The binder covered a patch of target surface made mostly of loops, with a few strand residues among them. Aromatic side chains and a methionine lay there alongside charged groups, including a run of arginines. The target was a DUF2846 domain-containing protein from Colwelliaceae.

Target sequence: MKNTLLRKCLTGLSLIGLVVATSANAGNKVDGDEQVNAKGECGVITLYNKPPATKDIHFASINSIDGVTTSMESGSFTLTPGKHIIRVIEHVRENSITRRRGEAKNYHIIEFQVEANKKYALGAKYNRKNRNKFKTGEYWTPVVWKTTDVECKL

Starting binder: SAELDEAIRILAGVLRRLSPEDRREFKRSFREEEGDDTPAQAFKDALMRILAENGLGEEFEHETRRIVRILKRRAGSFAAVEAVIDEAIRLAEQ

This is the structural model for those sequences.
Amino acid sequence: MKNTLLRKCLTGLSLIGLVVATSANAGNKVDGDEQVNAKGECGVITLYNKPPATKDIHFASINSIDGVTTSMESGSFTLTPGKHIIRVIEHVRENSITRRRGEAKNYHIIEFQVEANKKYALGAKYNRKNRNKFKTGEYWTPVVWKTTDVECKL
Amino acid sequence: SAELDEAIRILAGVLRRLSPEDRREFKRSFREEEGDDTPAQAFKDALMRILAENGLGEEFEHETRRIVRILKRRAGSFAAVEAVIDEAIRLAEQ
Repeated sequence: MKNTLLRKCLTGLSLIGLVVATSANAGNKVDGDEQVNAKGECGVITLYNKPPATKDIHFASINSIDGVTTSMESGSFTLTPGKHIIRVIEHVRENSITRRRGEAKNYHIIEFQVEANKKYALGAKYNRKNRNKFKTGEYWTPVVWKTTDVECKL
Repeated sequence: SAELDEAIRILAGVLRRLSPEDRREFKRSFREEEGDDTPAQAFKDALMRILAENGLGEEFEHETRRIVRILKRRAGSFAAVEAVIDEAIRLAEQ
């Protein structure tokens, strides 16, 4: 799947204009921290849980969803079912990572599939064999490390 | 301000669930922030880490969000946020 920042994974964007009632009310037009569809279905991405250190998974954050900057105070995100483009920032705390003081944390832009009534705990998996591949961002990968069933209604 | 007083009271309630050692670690973590974080972001990162380490991250997600929102509006310096932390620790330890 393409992850370049100028491409959207929203299927049928050209057709959405022809079925405005569906896309306008179906939720894929929703911007911001909370996105809903016309049926009121949703799933949740959470950043509040401690990732399992024994699996080299560290905290992550999200600073945009579907091209819209998230609120800084948010640590969980309620999203319509389907594909979303998220910008994930690593908060890896590893002494073996060489990072200049003041250097900005790395990010990945990924396509994330949300299912209704699922809550996803997101983290940053540290790839030890790639610890020196700082410029390419290959030293870490966004991962879901826990998925639970939740009631999500809008 | 009234909002900063509210943030202090909420934070004190949260900090009462932590040991004194963890309260000191929270403050140390805030003071040692890396990158170009704002004071509110540094606060959020420090609080989320210590709460999650104690299994309390989800329990206090609403309080964390409320405090961070207040600090974003009312505490524009690291010193102002540190003063909020210090007062909340003092209240938590009464």

Binder helix 3 lay across target Y48, F59 and M72, while helix 4 ran past target Y48 and E73. Each variant was built on the template, the best design up to that point, and compared with it. All structures and binding outcomes here came from a model, and none was measured.

## Variant 1

E34→R + G35→S was predicted to be neutral, leaving the template unchanged. In this binder loop, position 34 found no lasting partner with either charge, and S35 only grazed target G102, as the glycine had.

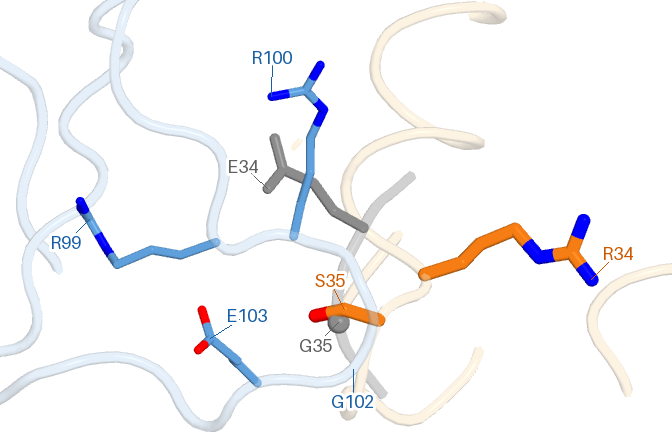
E34→R and G35→S near target R99, R100, G102 and E103, with old side chains gray, new ones orange and target residues blue. These views use one predicted model apiece and draw its polar contacts as dashes; only those that persist from model to model count as bonds in the text.

## Variant 2

R49→D made the binder far less likely to bind, by the model. The helix 3 arginine had rested against target F59 and R93. An acid might seem a better neighbor for R93, but no reliable complex emerged, suggesting that arginine's long chain mattered more than charge matching.

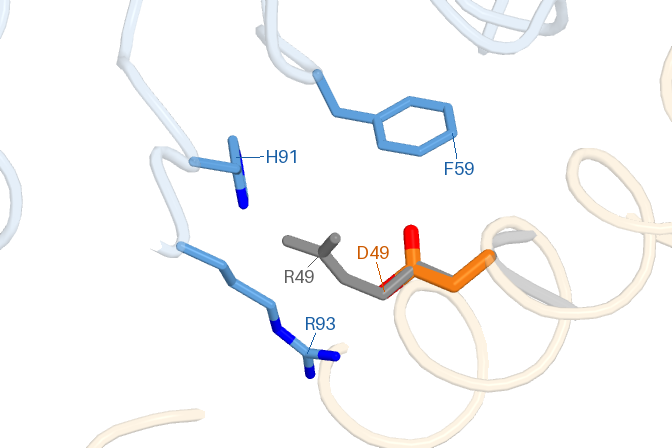
R49→D, laid onto the earlier pose, with target F59, H91 and R93.

## Variant 3

With K44→H + E61→K, computed binding fell sharply, and the binder could not be placed reliably. Binder K44 had hydrogen-bonded to the backbone of target M72 and S74, which a shorter histidine may not reach. Binder E61 had leaned on target Y48. This pair alone could not show which replacement was responsible.

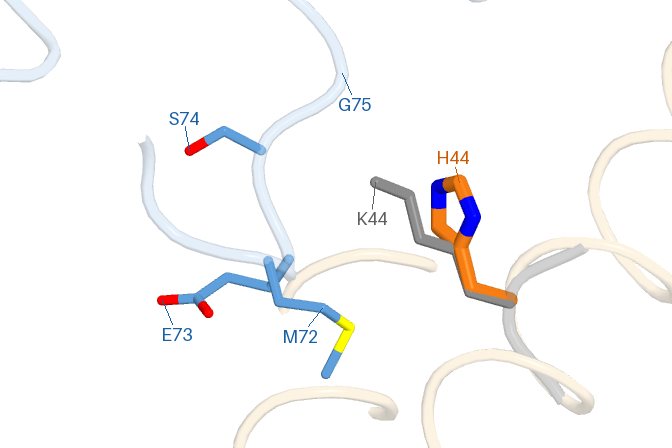
K44→H, laid onto the earlier pose, with target M72, E73, S74 and G75.

## Variant 4

R49→Y gave a much poorer predicted binder, with no dependable pose. Tyrosine offered bulk and removed the like charge beside target R93, but its rigid ring apparently could not stand in for a flexible arginine.

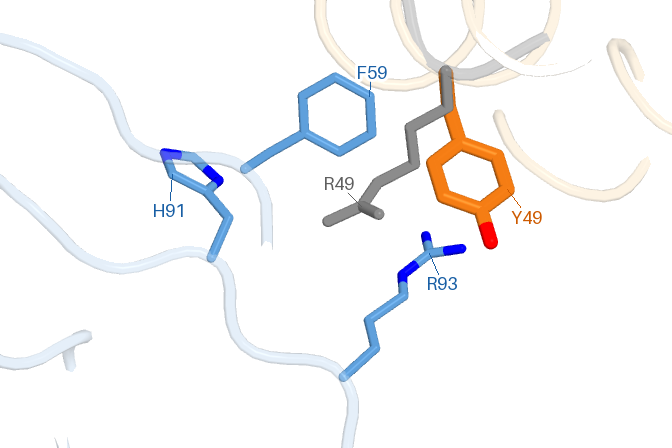
R49→Y, laid onto the earlier pose, with target F59, H91 and R93.

## Variant 5

D45→Y + T64→F was predicted to be beneficial and became the template. In helix 3, D45 had hardly reached target H91, whereas Y45 settled against both S61 and H91. In helix 4, F64 met target Y48, where threonine had made no stable contact. Either ring, or both, may have helped by covering unused surface.

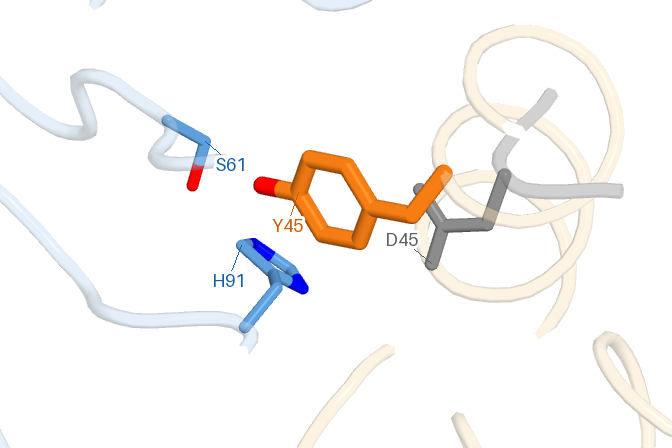
D45→Y with target S61 and H91.

## Variant 6

M48→Y was predicted to be strongly deleterious. The helix 3 methionine had nestled against target L47 and Y48, and the variant had no convincing pose. A broad, stiff ring probably did not fit where methionine could bend.

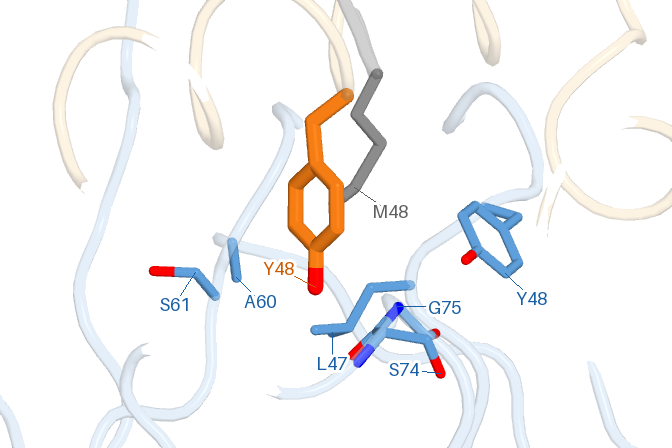
M48→Y with target L47, Y48, S61 and G75.

## Variant 7

E33→A + R65→Q left computed binding about level, and the template stayed. Alanine gave up the binder loop's salt bridges to target R93 and K105, while Q65 lay against target E73 as arginine had. Those bridges seemed dispensable, perhaps because water competes well for exposed charges.

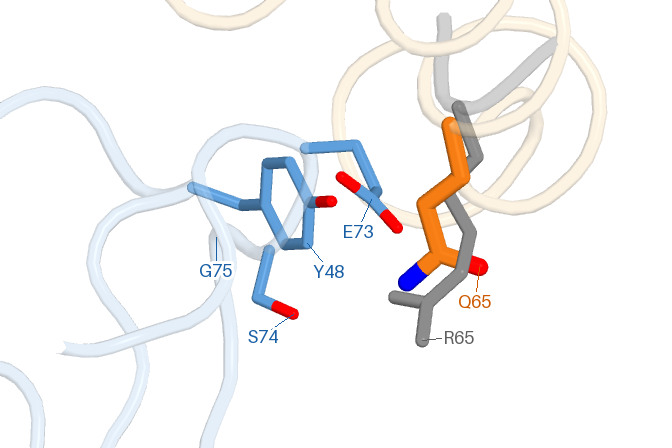
R65→Q with target Y48, E73, S74 and G75.

## Variant 8

Y45→I + A52→S yielded a poorer predicted binder. I45 kept target H91 but lost S61. In helix 3, S52 hydrogen-bonded to the backbone of target L47 and Y48, but gave up alanine's packing on N49, K50 and F59. The new bonds may not have repaid the packing lost at the two positions.

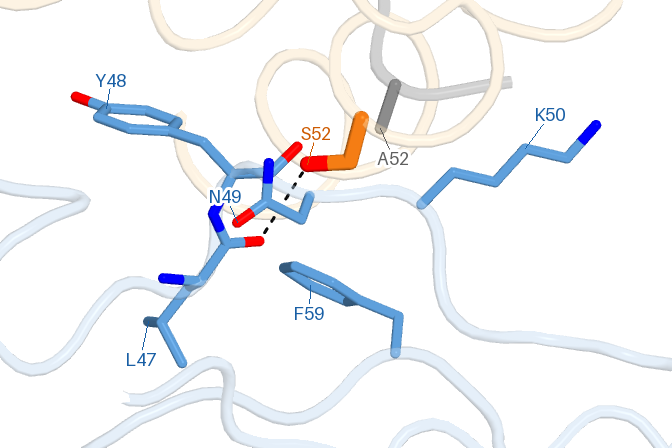
A52→S with target L47, Y48, N49, K50 and F59.

## Variant 9

Computed binding went down with E61→M + R65→L. These helix 4 positions still touched target Y48 and E73, respectively, so the contacts did not explain the drop. Greasier side chains brought no advantage here.

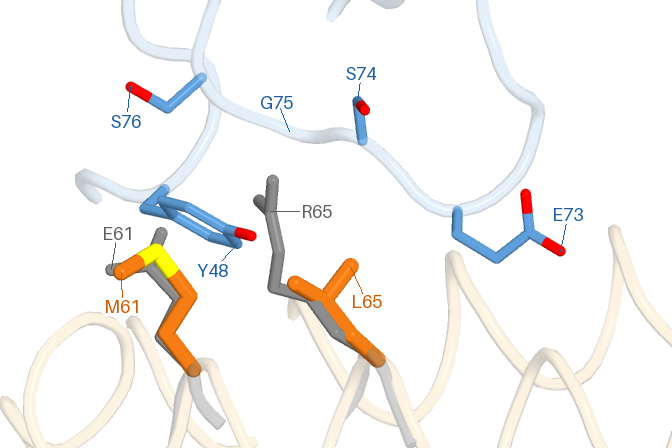
E61→M and R65→L with target Y48, E73 and S76.

## Variant 10

E58→D + E61→T was about as likely to bind as the template, by the model, and was not kept. The shorter loop acid preserved the salt bridge to target K119. T61 drew back from target Y48, while binder A52 gained contact with that ring, possibly compensating.

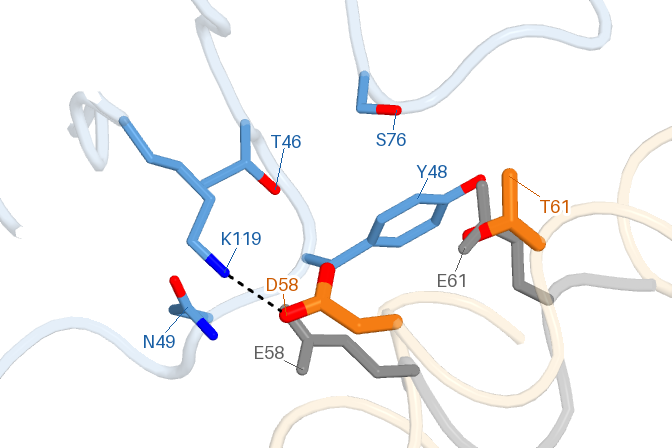
E58→D and E61→T with target Y48, N49 and K119.

## Variant 11

E53→P sent computed binding steeply down and left no trustworthy pose. The glutamate had only brushed target K50 and F59, so the likelier cause was structural: proline lacks a backbone NH and could have distorted helix 3.

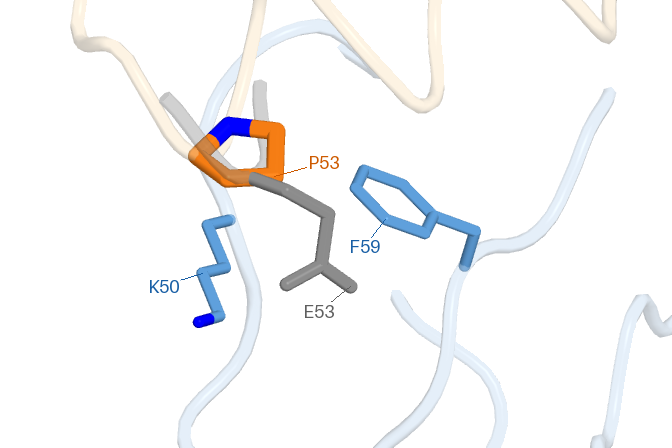
E53→P with target K50 and F59.

## Variant 12

R49→H + E53→I was predicted to be deleterious. H49 still touched target F59, but lost arginine's packing on R93 and its hydrogen bond to the H91 backbone. I53 gained packing on target K50. The result fitted a preference for arginine at 49, although the replacements were not separated.

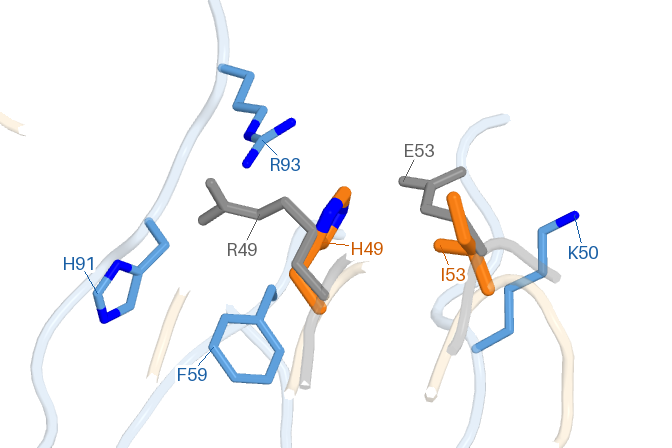
R49→H and E53→I with target K50, F59, H91 and R93.

## Variant 13

A40→L made binding less likely, by the model. The helix 3 alanine had skimmed target M72, yet leucine formed no persistent contact, and binder K44 lost its bond to the target S74 backbone. The extra bulk may have shifted the helix.

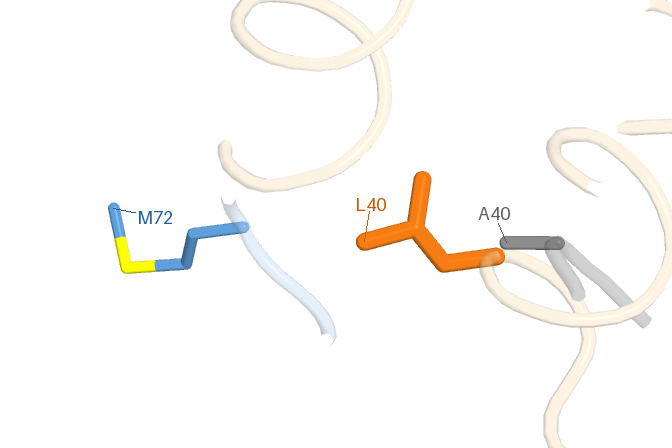
A40→L with target M72.

## Variant 14

E34→Q + A52→V produced a far better predicted binder, which became the template. Q34 hydrogen-bonded to target R101, where glutamate had had no regular partner. V52 traded target N49 and K50 for Y48 while keeping F59, and binder M48 now reached F59 too. A small hydrophobic branch plausibly suited the two rings, but the gain belonged to the pair.

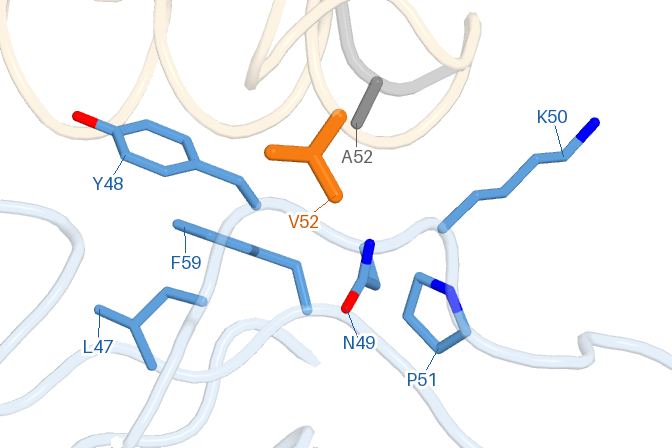
A52→V with target Y48, N49, K50 and F59.

## Variant 15

M48→I + G57→W lowered computed binding. I48 retained target Y48 and F59 but lost L47 and G75. The loop tryptophan covered Y48 and G75, while binder G35 lost its backbone bond to target G102. Isoleucine's shorter reach or the loss of a flexible glycine could have been the cost.

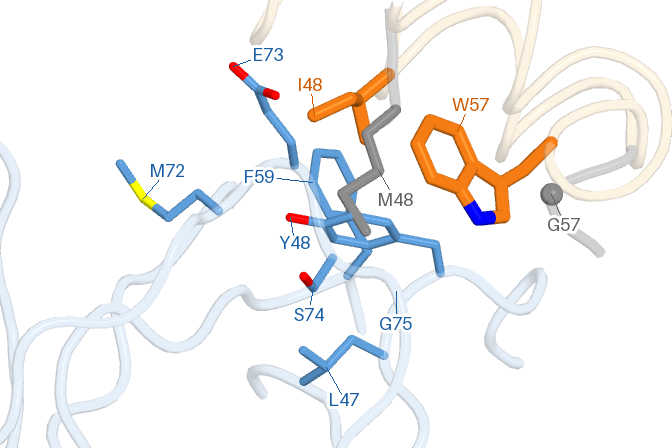
M48→I and G57→W with target L47, Y48, F59 and G75.

## Variant 16

E33→H + R49→Y was much less likely to bind, by the model. H33 exchanged a salt bridge with target R99 for a hydrogen bond to H91, and the binder loop lost contacts with target G102 and A104. Y49 still touched target F59 and R93, but variant 4 made it the likelier cause.

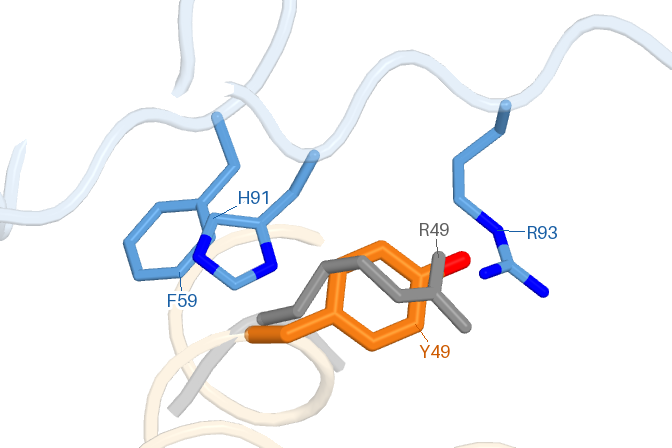
R49→Y with target F59, H91 and R93.

## Variant 17

Computed binding went up with E61→K, and this variant became the template. Lysine rested on target Y48 as glutamate had, while binder R65 gained contact with target D33 and binder F78 with target R101. A positive charge may suit the aromatic ring and nearby acid, though threonine's tolerance suggested it was not essential. In hindsight, K44→H probably explained variant 3, albeit on a different template.

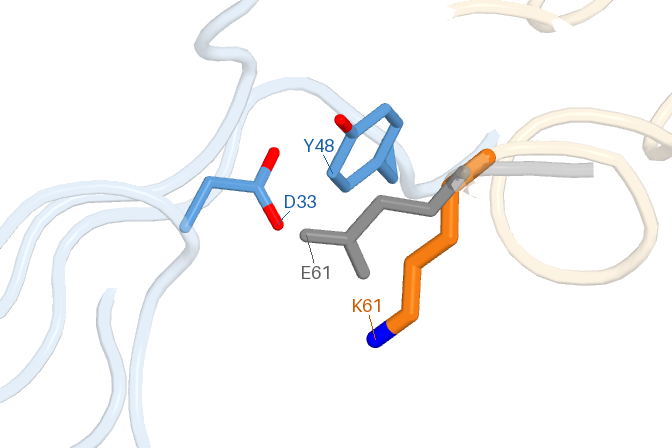
E61→K with target D33 and Y48.

## Variant 18

R69→K was predicted to be neutral and was not adopted. The helix 4 lysine lost arginine's contact with target E73, while binder K44 regained its bond to the target S74 backbone. The contact from position 69 appeared to matter little.

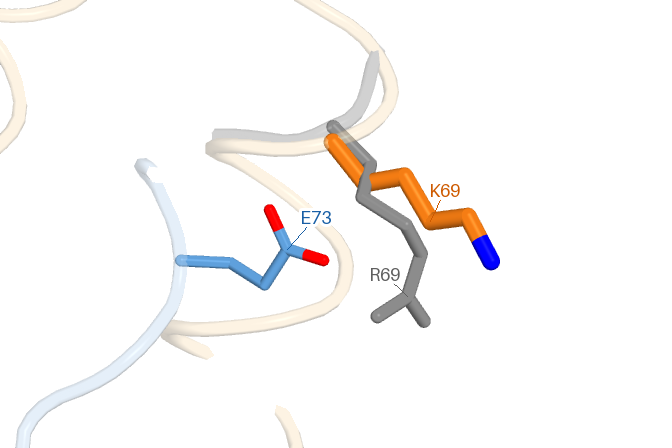
R69→K with target E73.

## What the predictions favor

The best design was variant 17, a far better predicted binder than the start, with a confidently modelled interface. It carried E34→Q + D45→Y + A52→V + E61→K + T64→F.

Final binder: SAELDEAIRILAGVLRRLSPEDRREFKRSFREEQGDDTPAQAFKYALMRILVENGLGEEFKHEFRRIVRILKRRAGSFAAVEAVIDEAIRLAEQ

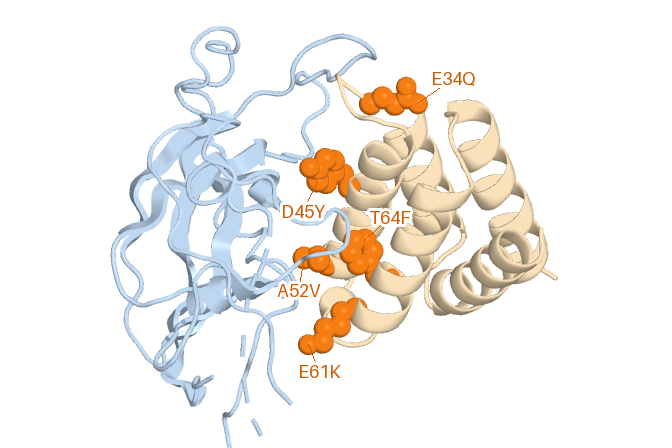
The final complex, with the target pale blue, the binder pale orange and side chains that differ from the start as orange spheres.

Helix 3 carried the core of the interface. The predictions favored a long, flexible lysine at binder position 44 to reach the target M72 backbone, and methionine at 48 and arginine at 49 against target F59. They also favored tyrosine at 45 over target S61 and H91, and valine at 52 against target Y48 and F59, though both arrived in paired replacements.

Around that core, the model preferred lysine at binder position 61 beside target Y48. The binder loop from 33 to 37 followed target R99 to K105, largely through backbone hydrogen bonds, with glutamine at 34. Binder F64 ended up against target E73, so its early contact with Y48 did not seem necessary.

The predictions argued against tyrosine at binder position 48, aspartate or tyrosine at 49, proline at 53 and leucine at 40. With less certainty, they also disfavored histidine at 44 or 49 and a hydrophobic pair at 61 and 65.